User: The target is a nitroreductase from the Terrabacteria group.

Target sequence: MVGVIHHRGRKSGRMYATPLGMRPLGDAFVMPRTFGENAAWYLNVKAAGWCVVTYRGREYTLVEPQVIEYSAAAPAFPRYELLQFRLIGINEYLRMRQAPADWSESTTRAPLMARA

Starting binder: MSEEEREAIIRVIEDIADNLGEVYRAYKEYAEEVARRARENPDDDDDADEDASVNLDFLEFMIVTGILLIISLLIYLINN

Predicted starting complex, target first:
Amino acid sequence: MVGVIHHRGRKSGRMYATPLGMRPLGDAFVMPRTFGENAAWYLNVKAAGWCVVTYRGREYTLVEPQVIEYSAAAPAFPRYELLQFRLIGINEYLRMRQAPADWSESTTRAPLMARA
Amino acid sequence: MSEEEREAIIRVIEDIADNLGEVYRAYKEYAEEVARRARENPDDDDDADEDASVNLDFLEFMIVTGILLIISLLIYLINN
Repeated sequence: MVGVIHHRGRKSGRMYATPLGMRPLGDAFVMPRTFGENAAWYLNVKAAGWCVVTYRGREYTLVEPQVIEYSAAAPAFPRYELLQFRLIGINEYLRMRQAPADWSESTTRAPLMARA
Repeated sequence: MSEEEREAIIRVIEDIADNLGEVYRAYKEYAEEVARRARENPDDDDDADEDASVNLDFLEFMIVTGILLIISLLIYLINN
């Protein structure tokens, strides 16, 4: 349930590591957006369009950040975790897809999902 | 309560306990990393999260509520 998101600071350009809830769903990861739309990790990931997560000993490069509602996020989590998230007021989740094998950071990565 | 229902509840308890272990390890590791950064770079500009204590509070909340869920399920098993 817990992994580490590595995100590039939108001001400093440095990489930071933040522990947060996450679980895989299909080719994507779903993460509760703790502390809302102003959380630094979320703002950094939204600005960069990518992040790297370490989850259960494996590293995944993720792209295409997309905010989703509870109904779309619910399949990723067991019901007791969804209850825990709801108790602290989490209403929105972030979904990001695993990057294709030939992906690179060089801005060819402009978030395509943000346009859909 | 059927034996099948009892076994299902025990499996949920075990799943919660395993998850608590993961969260506790993440809590310890993050707390140590935060302390290390504070010693080595006390005035470092950090645009990660708003406050490290907020991230630690989230992990503590998950641990506490996970323990309460386990206790509630155990009491249910005893009474049924």

All structures and effects on binding here are a prediction model's estimates, not measurements.

What does the binder mutation A48W do?

Advisor: Predicted binding is about the same, so the starting design remains the reference. Ala48, in the loop between the binder's helices, rests against target Tyr16, as does tryptophan. Nearby binder aspartates gain salt bridges to target Arg10 and Lys11, but binder Phe58 loses contact with target Ile88.

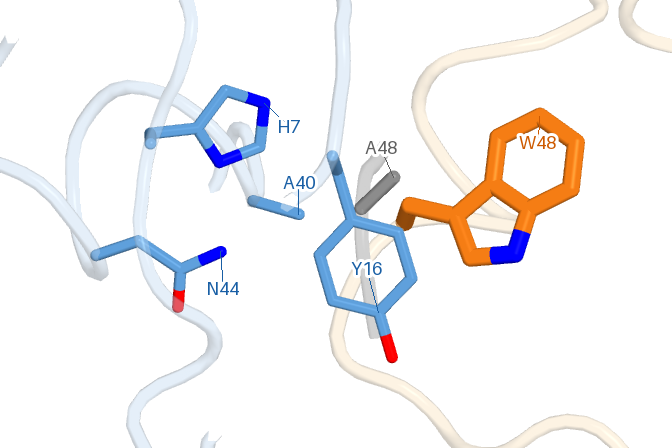
A48W near target His7, Tyr16, Ala40 and Asn44, with the old side chain gray, the new one orange and target residues blue. Throughout, dashed lines are the polar contacts of just the one model drawn; the text follows the consensus of the predictions, so the two can differ.

User: What about A48M, M62L and T65Q?

Advisor: This variant ranks lower. The binder sits differently, and position 48 leaves target Tyr16. In helix 2, Leu62 keeps none of methionine's contacts with target Met1, Gln84 and Phe85, while Gln65 loses threonine's hydrogen bond to target Gln84. No single mutation can be blamed.

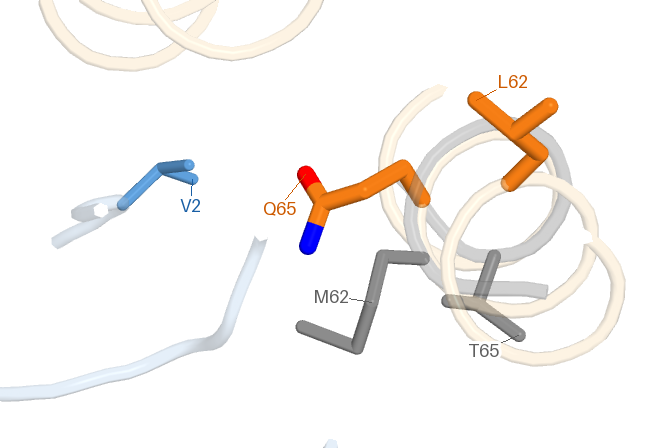
M62L and T65Q near target Val2, with the old binder laid onto the new pose.

User: And V23H, in helix 1?

Advisor: It is predicted to improve binding and becomes the reference. Valine only grazes target Met1 and Val2, whereas histidine settles against Val2, probably through its longer reach. Binder Asn19 and Glu22 form new hydrogen bonds to the target backbone there, although some neighboring contacts disappear.

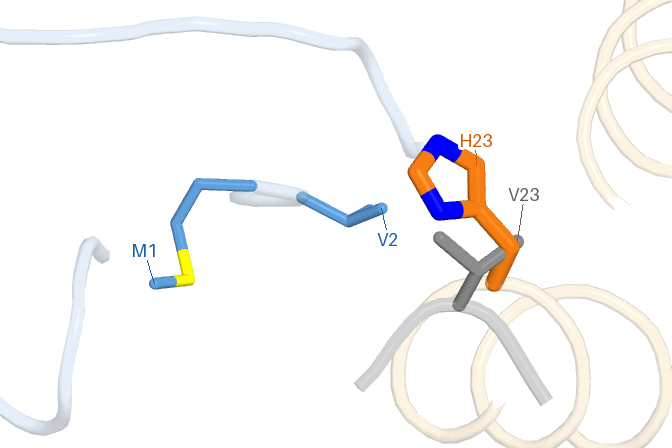
V23H beside target Met1 and Val2.

User: How do D15I and T65Y fare on top of that?

Advisor: Predicted binding is much weaker. In the reference, binder Asp15 hydrogen-bonds to target Tyr80, and binder Thr65 to target Gln84. Losing these small polar partners may matter, but the variant cannot be placed reliably, so its contacts are unknown.

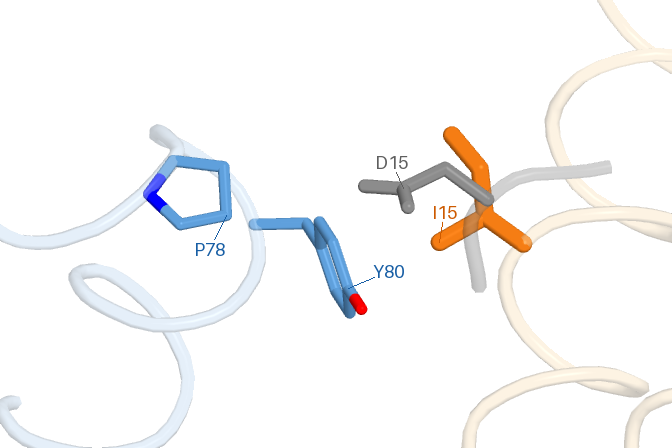
D15I with target Pro78 and Tyr80.

User: What happens with D15E, E50D and F61K?

Advisor: Predicted affinity rises, and all three join the reference. Glu15 loses the hydrogen bond to target Tyr80, and loop position 50 has no lasting contact either way. Phe61 lies against target Gln84, Leu87 and Ile88, while lysine keeps only Ile88. Elsewhere, binder Tyr30 reaches target Thr18, and binder Asp47 bonds to the backbone of target Arg10. The mutated residues' own contacts do not explain the gain.

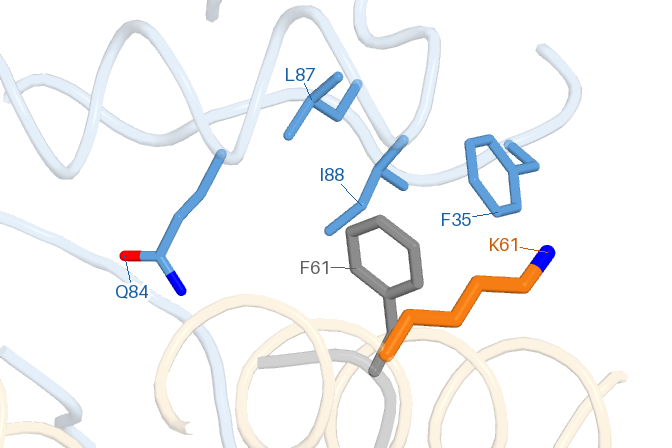
F61K among target Phe35, Gln84, Leu87 and Ile88.

User: What does M62E do alone?

Advisor: It is predicted to impair binding severely. Binder Met62 nestles against target Gln84, Phe85 and Ile88. Glutamate retains the backbone hydrogen bond to Gln84 but packs only with Ile88. The likely cost is putting a charge where a flexible, nonpolar side chain covers a largely hydrophobic patch.

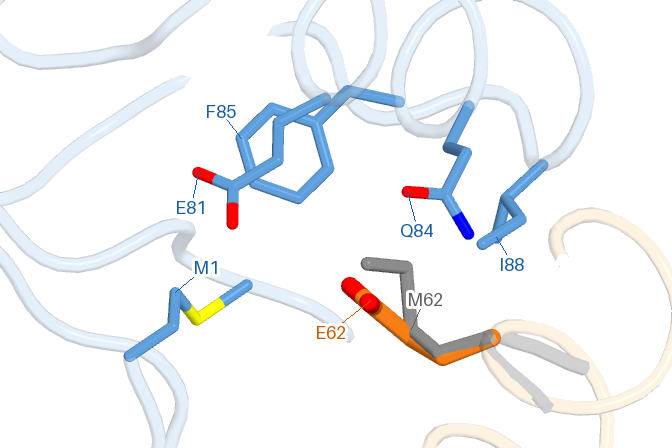
M62E with target Met1, Glu81, Gln84, Phe85 and Ile88.

User: How about N19H, E22K and Y30F in helix 1?

Advisor: The variant is predicted to bind more weakly. His19 keeps asparagine's hydrogen bond to target Glu81 and adds one to Tyr80, but leaves target Met1. Position 22 switches from target Val2 to Met1, while Phe30 preserves tyrosine's contacts with target Thr18 and Pro19. Binder Asp47 also loses target Arg10, which may contribute.

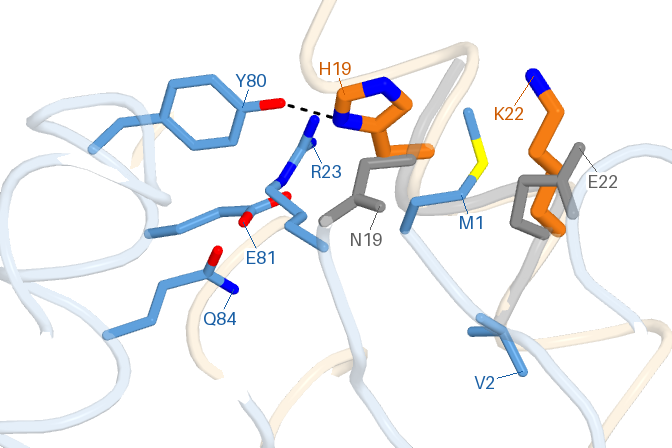
N19H and E22K near target Met1, Val2, Tyr80 and Glu81.

User: And N19P, Y30M and A48F?

Advisor: Predicted affinity falls sharply. Pro19 still meets target Tyr80 but loses Met1 and the hydrogen bond to Glu81. Met30 keeps target Pro19 without Thr18, and Phe48 stays on target Tyr16. Proline lacks a backbone amide hydrogen and may disturb helix 1, though its effect is not isolated.

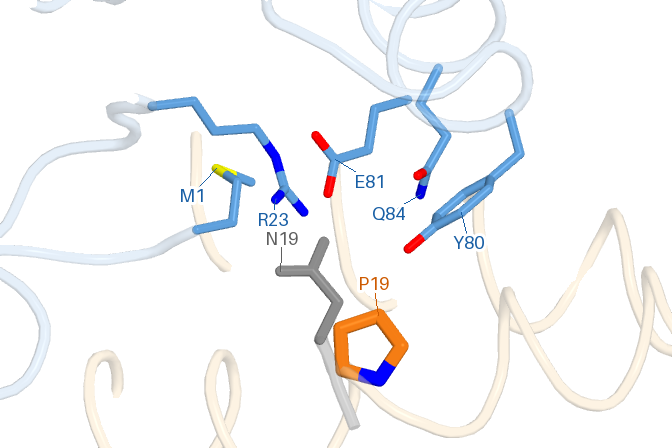
N19P with target Met1, Arg23, Tyr80, Glu81 and Gln84.

User: What comes of D47Q, A48W and T65I?

Advisor: Together they rank lower. Binder Asp47 hydrogen-bonds to the backbone of target Arg10, Lys11 and Ser12, and to the serine's side chain, a site that seems suited to a compact carboxylate. Glutamine holds none of this, and Trp48 leaves target Tyr16 to skim Lys11. Ile65 trades the hydrogen bond to target Gln84 for packing against Gln84, Leu87 and Ile88.

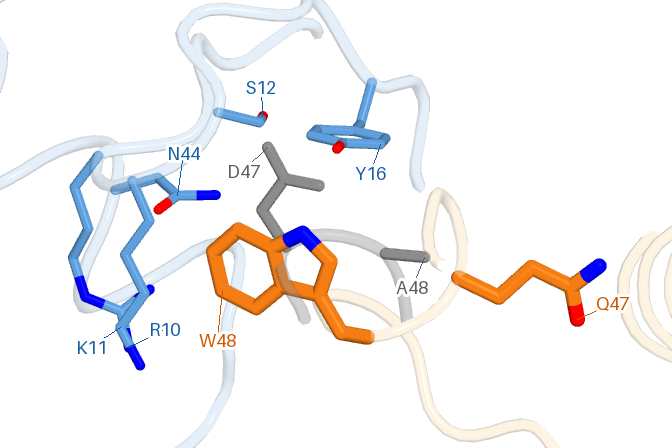
D47Q and A48W near target Arg10, Lys11, Ser12 and Tyr16, with the old binder laid onto the new pose.

User: What about T65F and L69Y?

Advisor: This variant is predicted to bind far more weakly. Phe65 spreads across target Tyr80, Leu83, Gln84 and Leu87, and position 69 moves from target Gln84 to Tyr80. The hydrogen bonds to Gln84 from binder Thr65 and the Met62 backbone both vanish, suggesting that the rings disrupt the fit of helix 2.

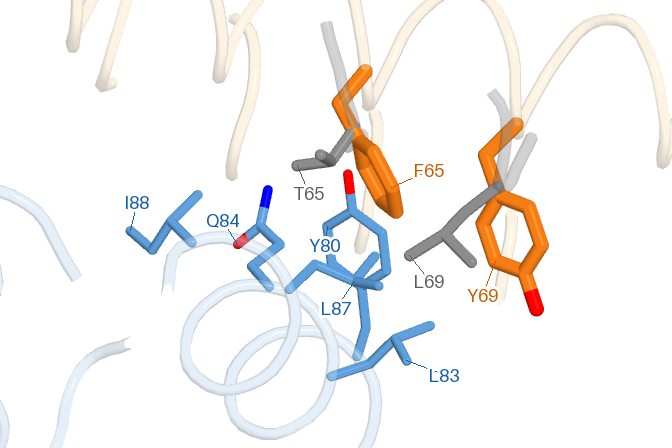
T65F and L69Y with target Tyr80, Leu83, Gln84, Leu87 and Ile88.

User: How does V54I compare?

Advisor: It ranks about level, so the reference keeps valine. Both residues lean on target Phe35 from helix 2, and the extra carbon finds no new partner.

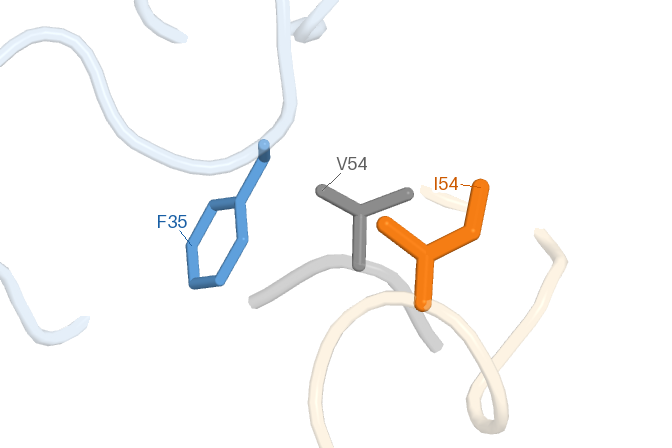
V54I beside target Phe35.

User: And E22D with K61Y?

Advisor: Predicted binding hardly changes, and neither is kept. The shorter Asp22 loosens the contact with target Val2. Tyr61 retains target Ile88 and adds Phe35, while binder Phe58 loses Ile88. These gains and losses may cancel.

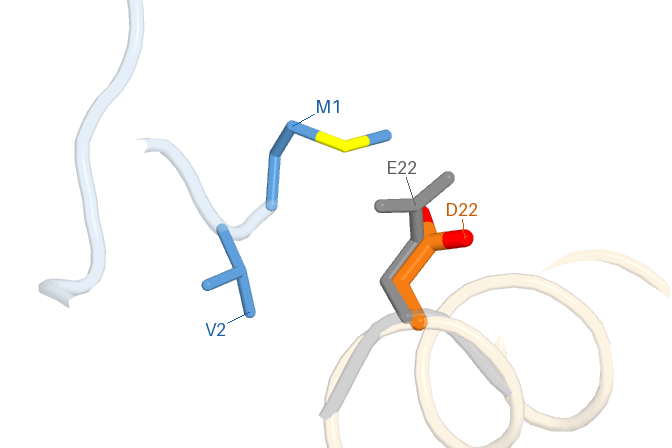
E22D near target Met1 and Val2.

User: What do Y30T, A48Y and T65Q do?

Advisor: They are predicted to impair binding. The small Thr30 loses target Thr18 and scarcely reaches Pro19, while Tyr48 keeps alanine's partner, target Tyr16. Gln65 lies along target Gln84, Leu87 and Ile88 without threonine's hydrogen bond. Either loss could be responsible.

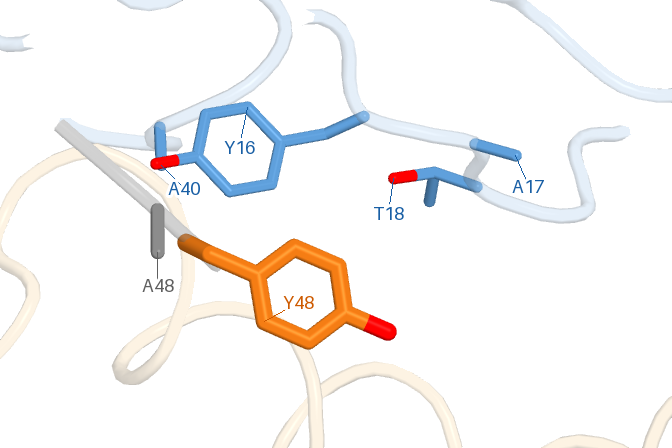
A48Y with target Tyr16, Ala17, Thr18 and Ala40.

User: How about T65E and L69I?

Advisor: Predicted binding is weaker. Ile69 keeps leucine's contact with target Gln84 and adds Leu83. Glu65 gives up the hydrogen bond to Gln84 and sits against target Leu87 and Ile88, probably poor company for a carboxylate.

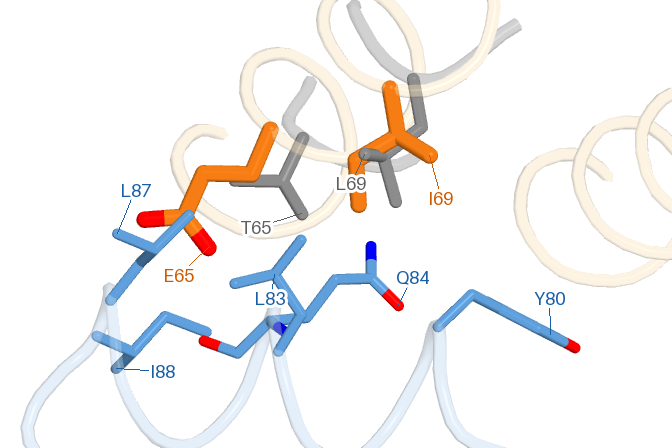
T65E and L69I near target Leu83, Gln84, Leu87 and Ile88.

User: And I16L, K61R and L69Y?

Advisor: Predicted affinity holds steady, and the reference stands. Leu16 and Arg61 are conservative changes that keep their respective partners, target Tyr80 and Ile88. Tyr69 exchanges target Gln84 for Tyr80 and Leu83. Its tolerance here suggests that the earlier drop with T65F owes more to the phenylalanine, or to the pairing.

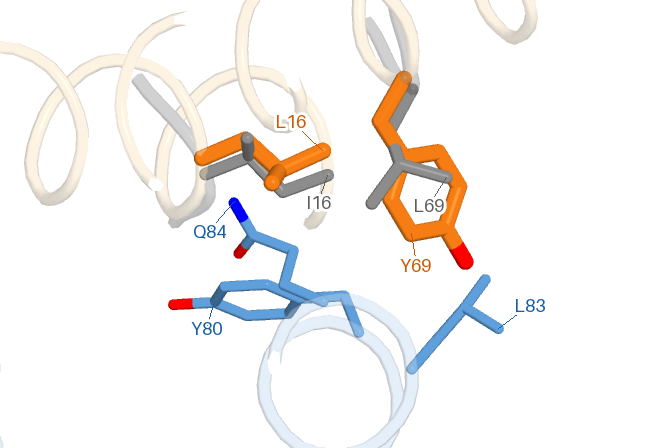
L69Y and I16L with target Tyr80, Leu83 and Gln84.

User: What happens with Y27H and N55I?

Advisor: The variant is predicted to bind more tightly and becomes the reference. In helix 1, Tyr27 has no stable partner, but histidine meets target Pro19, as binder Ala26 now does. In helix 2, Asn55 only brushes target Thr18, Thr34 and Trp41, whereas isoleucine rests on Phe35. Better coverage of these nonpolar rings plausibly helps, though the mutations' shares cannot be separated.

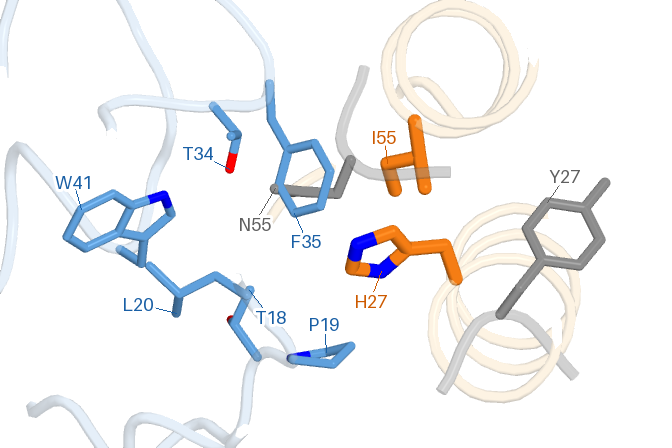
Y27H and N55I among target Thr18, Pro19, Thr34, Phe35 and Trp41.

User: From there, what about D45T and K61Y?

Advisor: This variant ranks far lower. In the binder loop, Thr45 loses aspartate's faint contacts with target Ser12 and Tyr16. Tyr61 leaves target Ile88 for Leu20, Thr34 and Phe35, and hydrogen-bonds to target Trp41. The binder shifts, breaking helix 1's hydrogen bonds to target Val2 and Thr18. Since K61Y is tolerated alongside E22D, the cause may be D45T or tyrosine's changed surroundings.

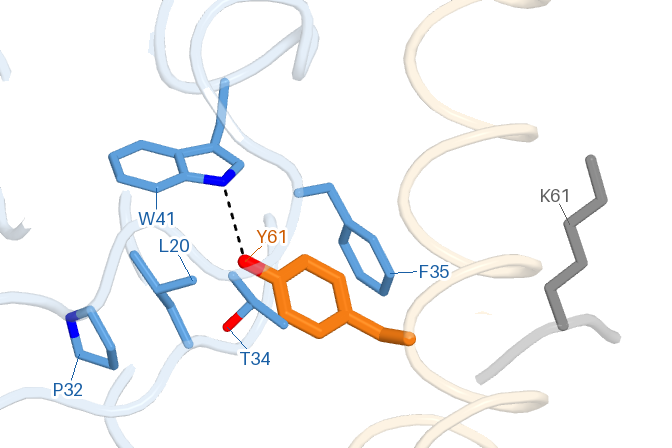
K61Y near target Leu20, Thr34, Phe35 and Trp41, with the old binder laid onto the new pose.

User: Which design is best overall, and what does this target want?

Advisor: The best carries D15E, V23H, Y27H, E50D, N55I and F61K. It is predicted to bind much more tightly than the start, with a confidently modelled interface.

Final binder: MSEEEREAIIRVIEEIADNLGEHYRAHKEYAEEVARRARENPDDDDDADDDASVILDFLEKMIVTGILLIISLLIYLINN

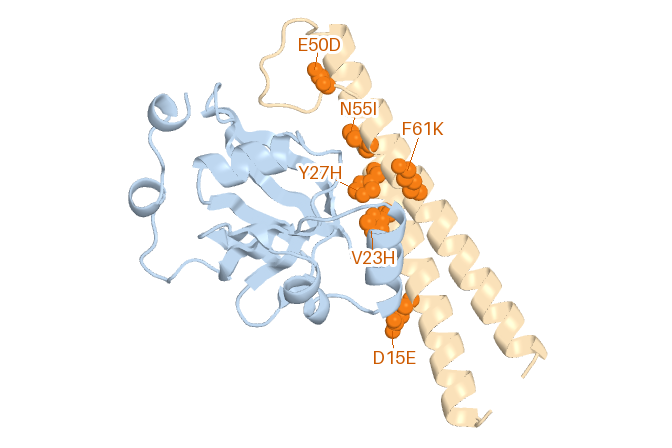
The final complex, with the target pale blue, the binder pale orange and the mutated side chains as orange spheres.

In helix 1, the predictions favor His23 against target Val2, with Asn19 and Glu22 bonding to the nearby target backbone, and rings at 27 and 30 over target Pro19. In the loop, they favor Asp47 bonding to target Arg10 through Ser12, while alanine suffices at 48.

In helix 2, they favor hydrophobic side chains at 54, 55 and 58 around target Phe35, methionine at 62 against target Phe85 and Ile88, and threonine at 65 hydrogen-bonding to target Gln84. Position 61 accepts lysine or arginine.

The clearest thing to avoid is glutamate at 62. The predictions also discourage proline at 19 and replacing Asp47 or Thr65, although that evidence comes from combined mutations. Every variant lacking Thr65 ranks lower, even when its replacement touches more of the target.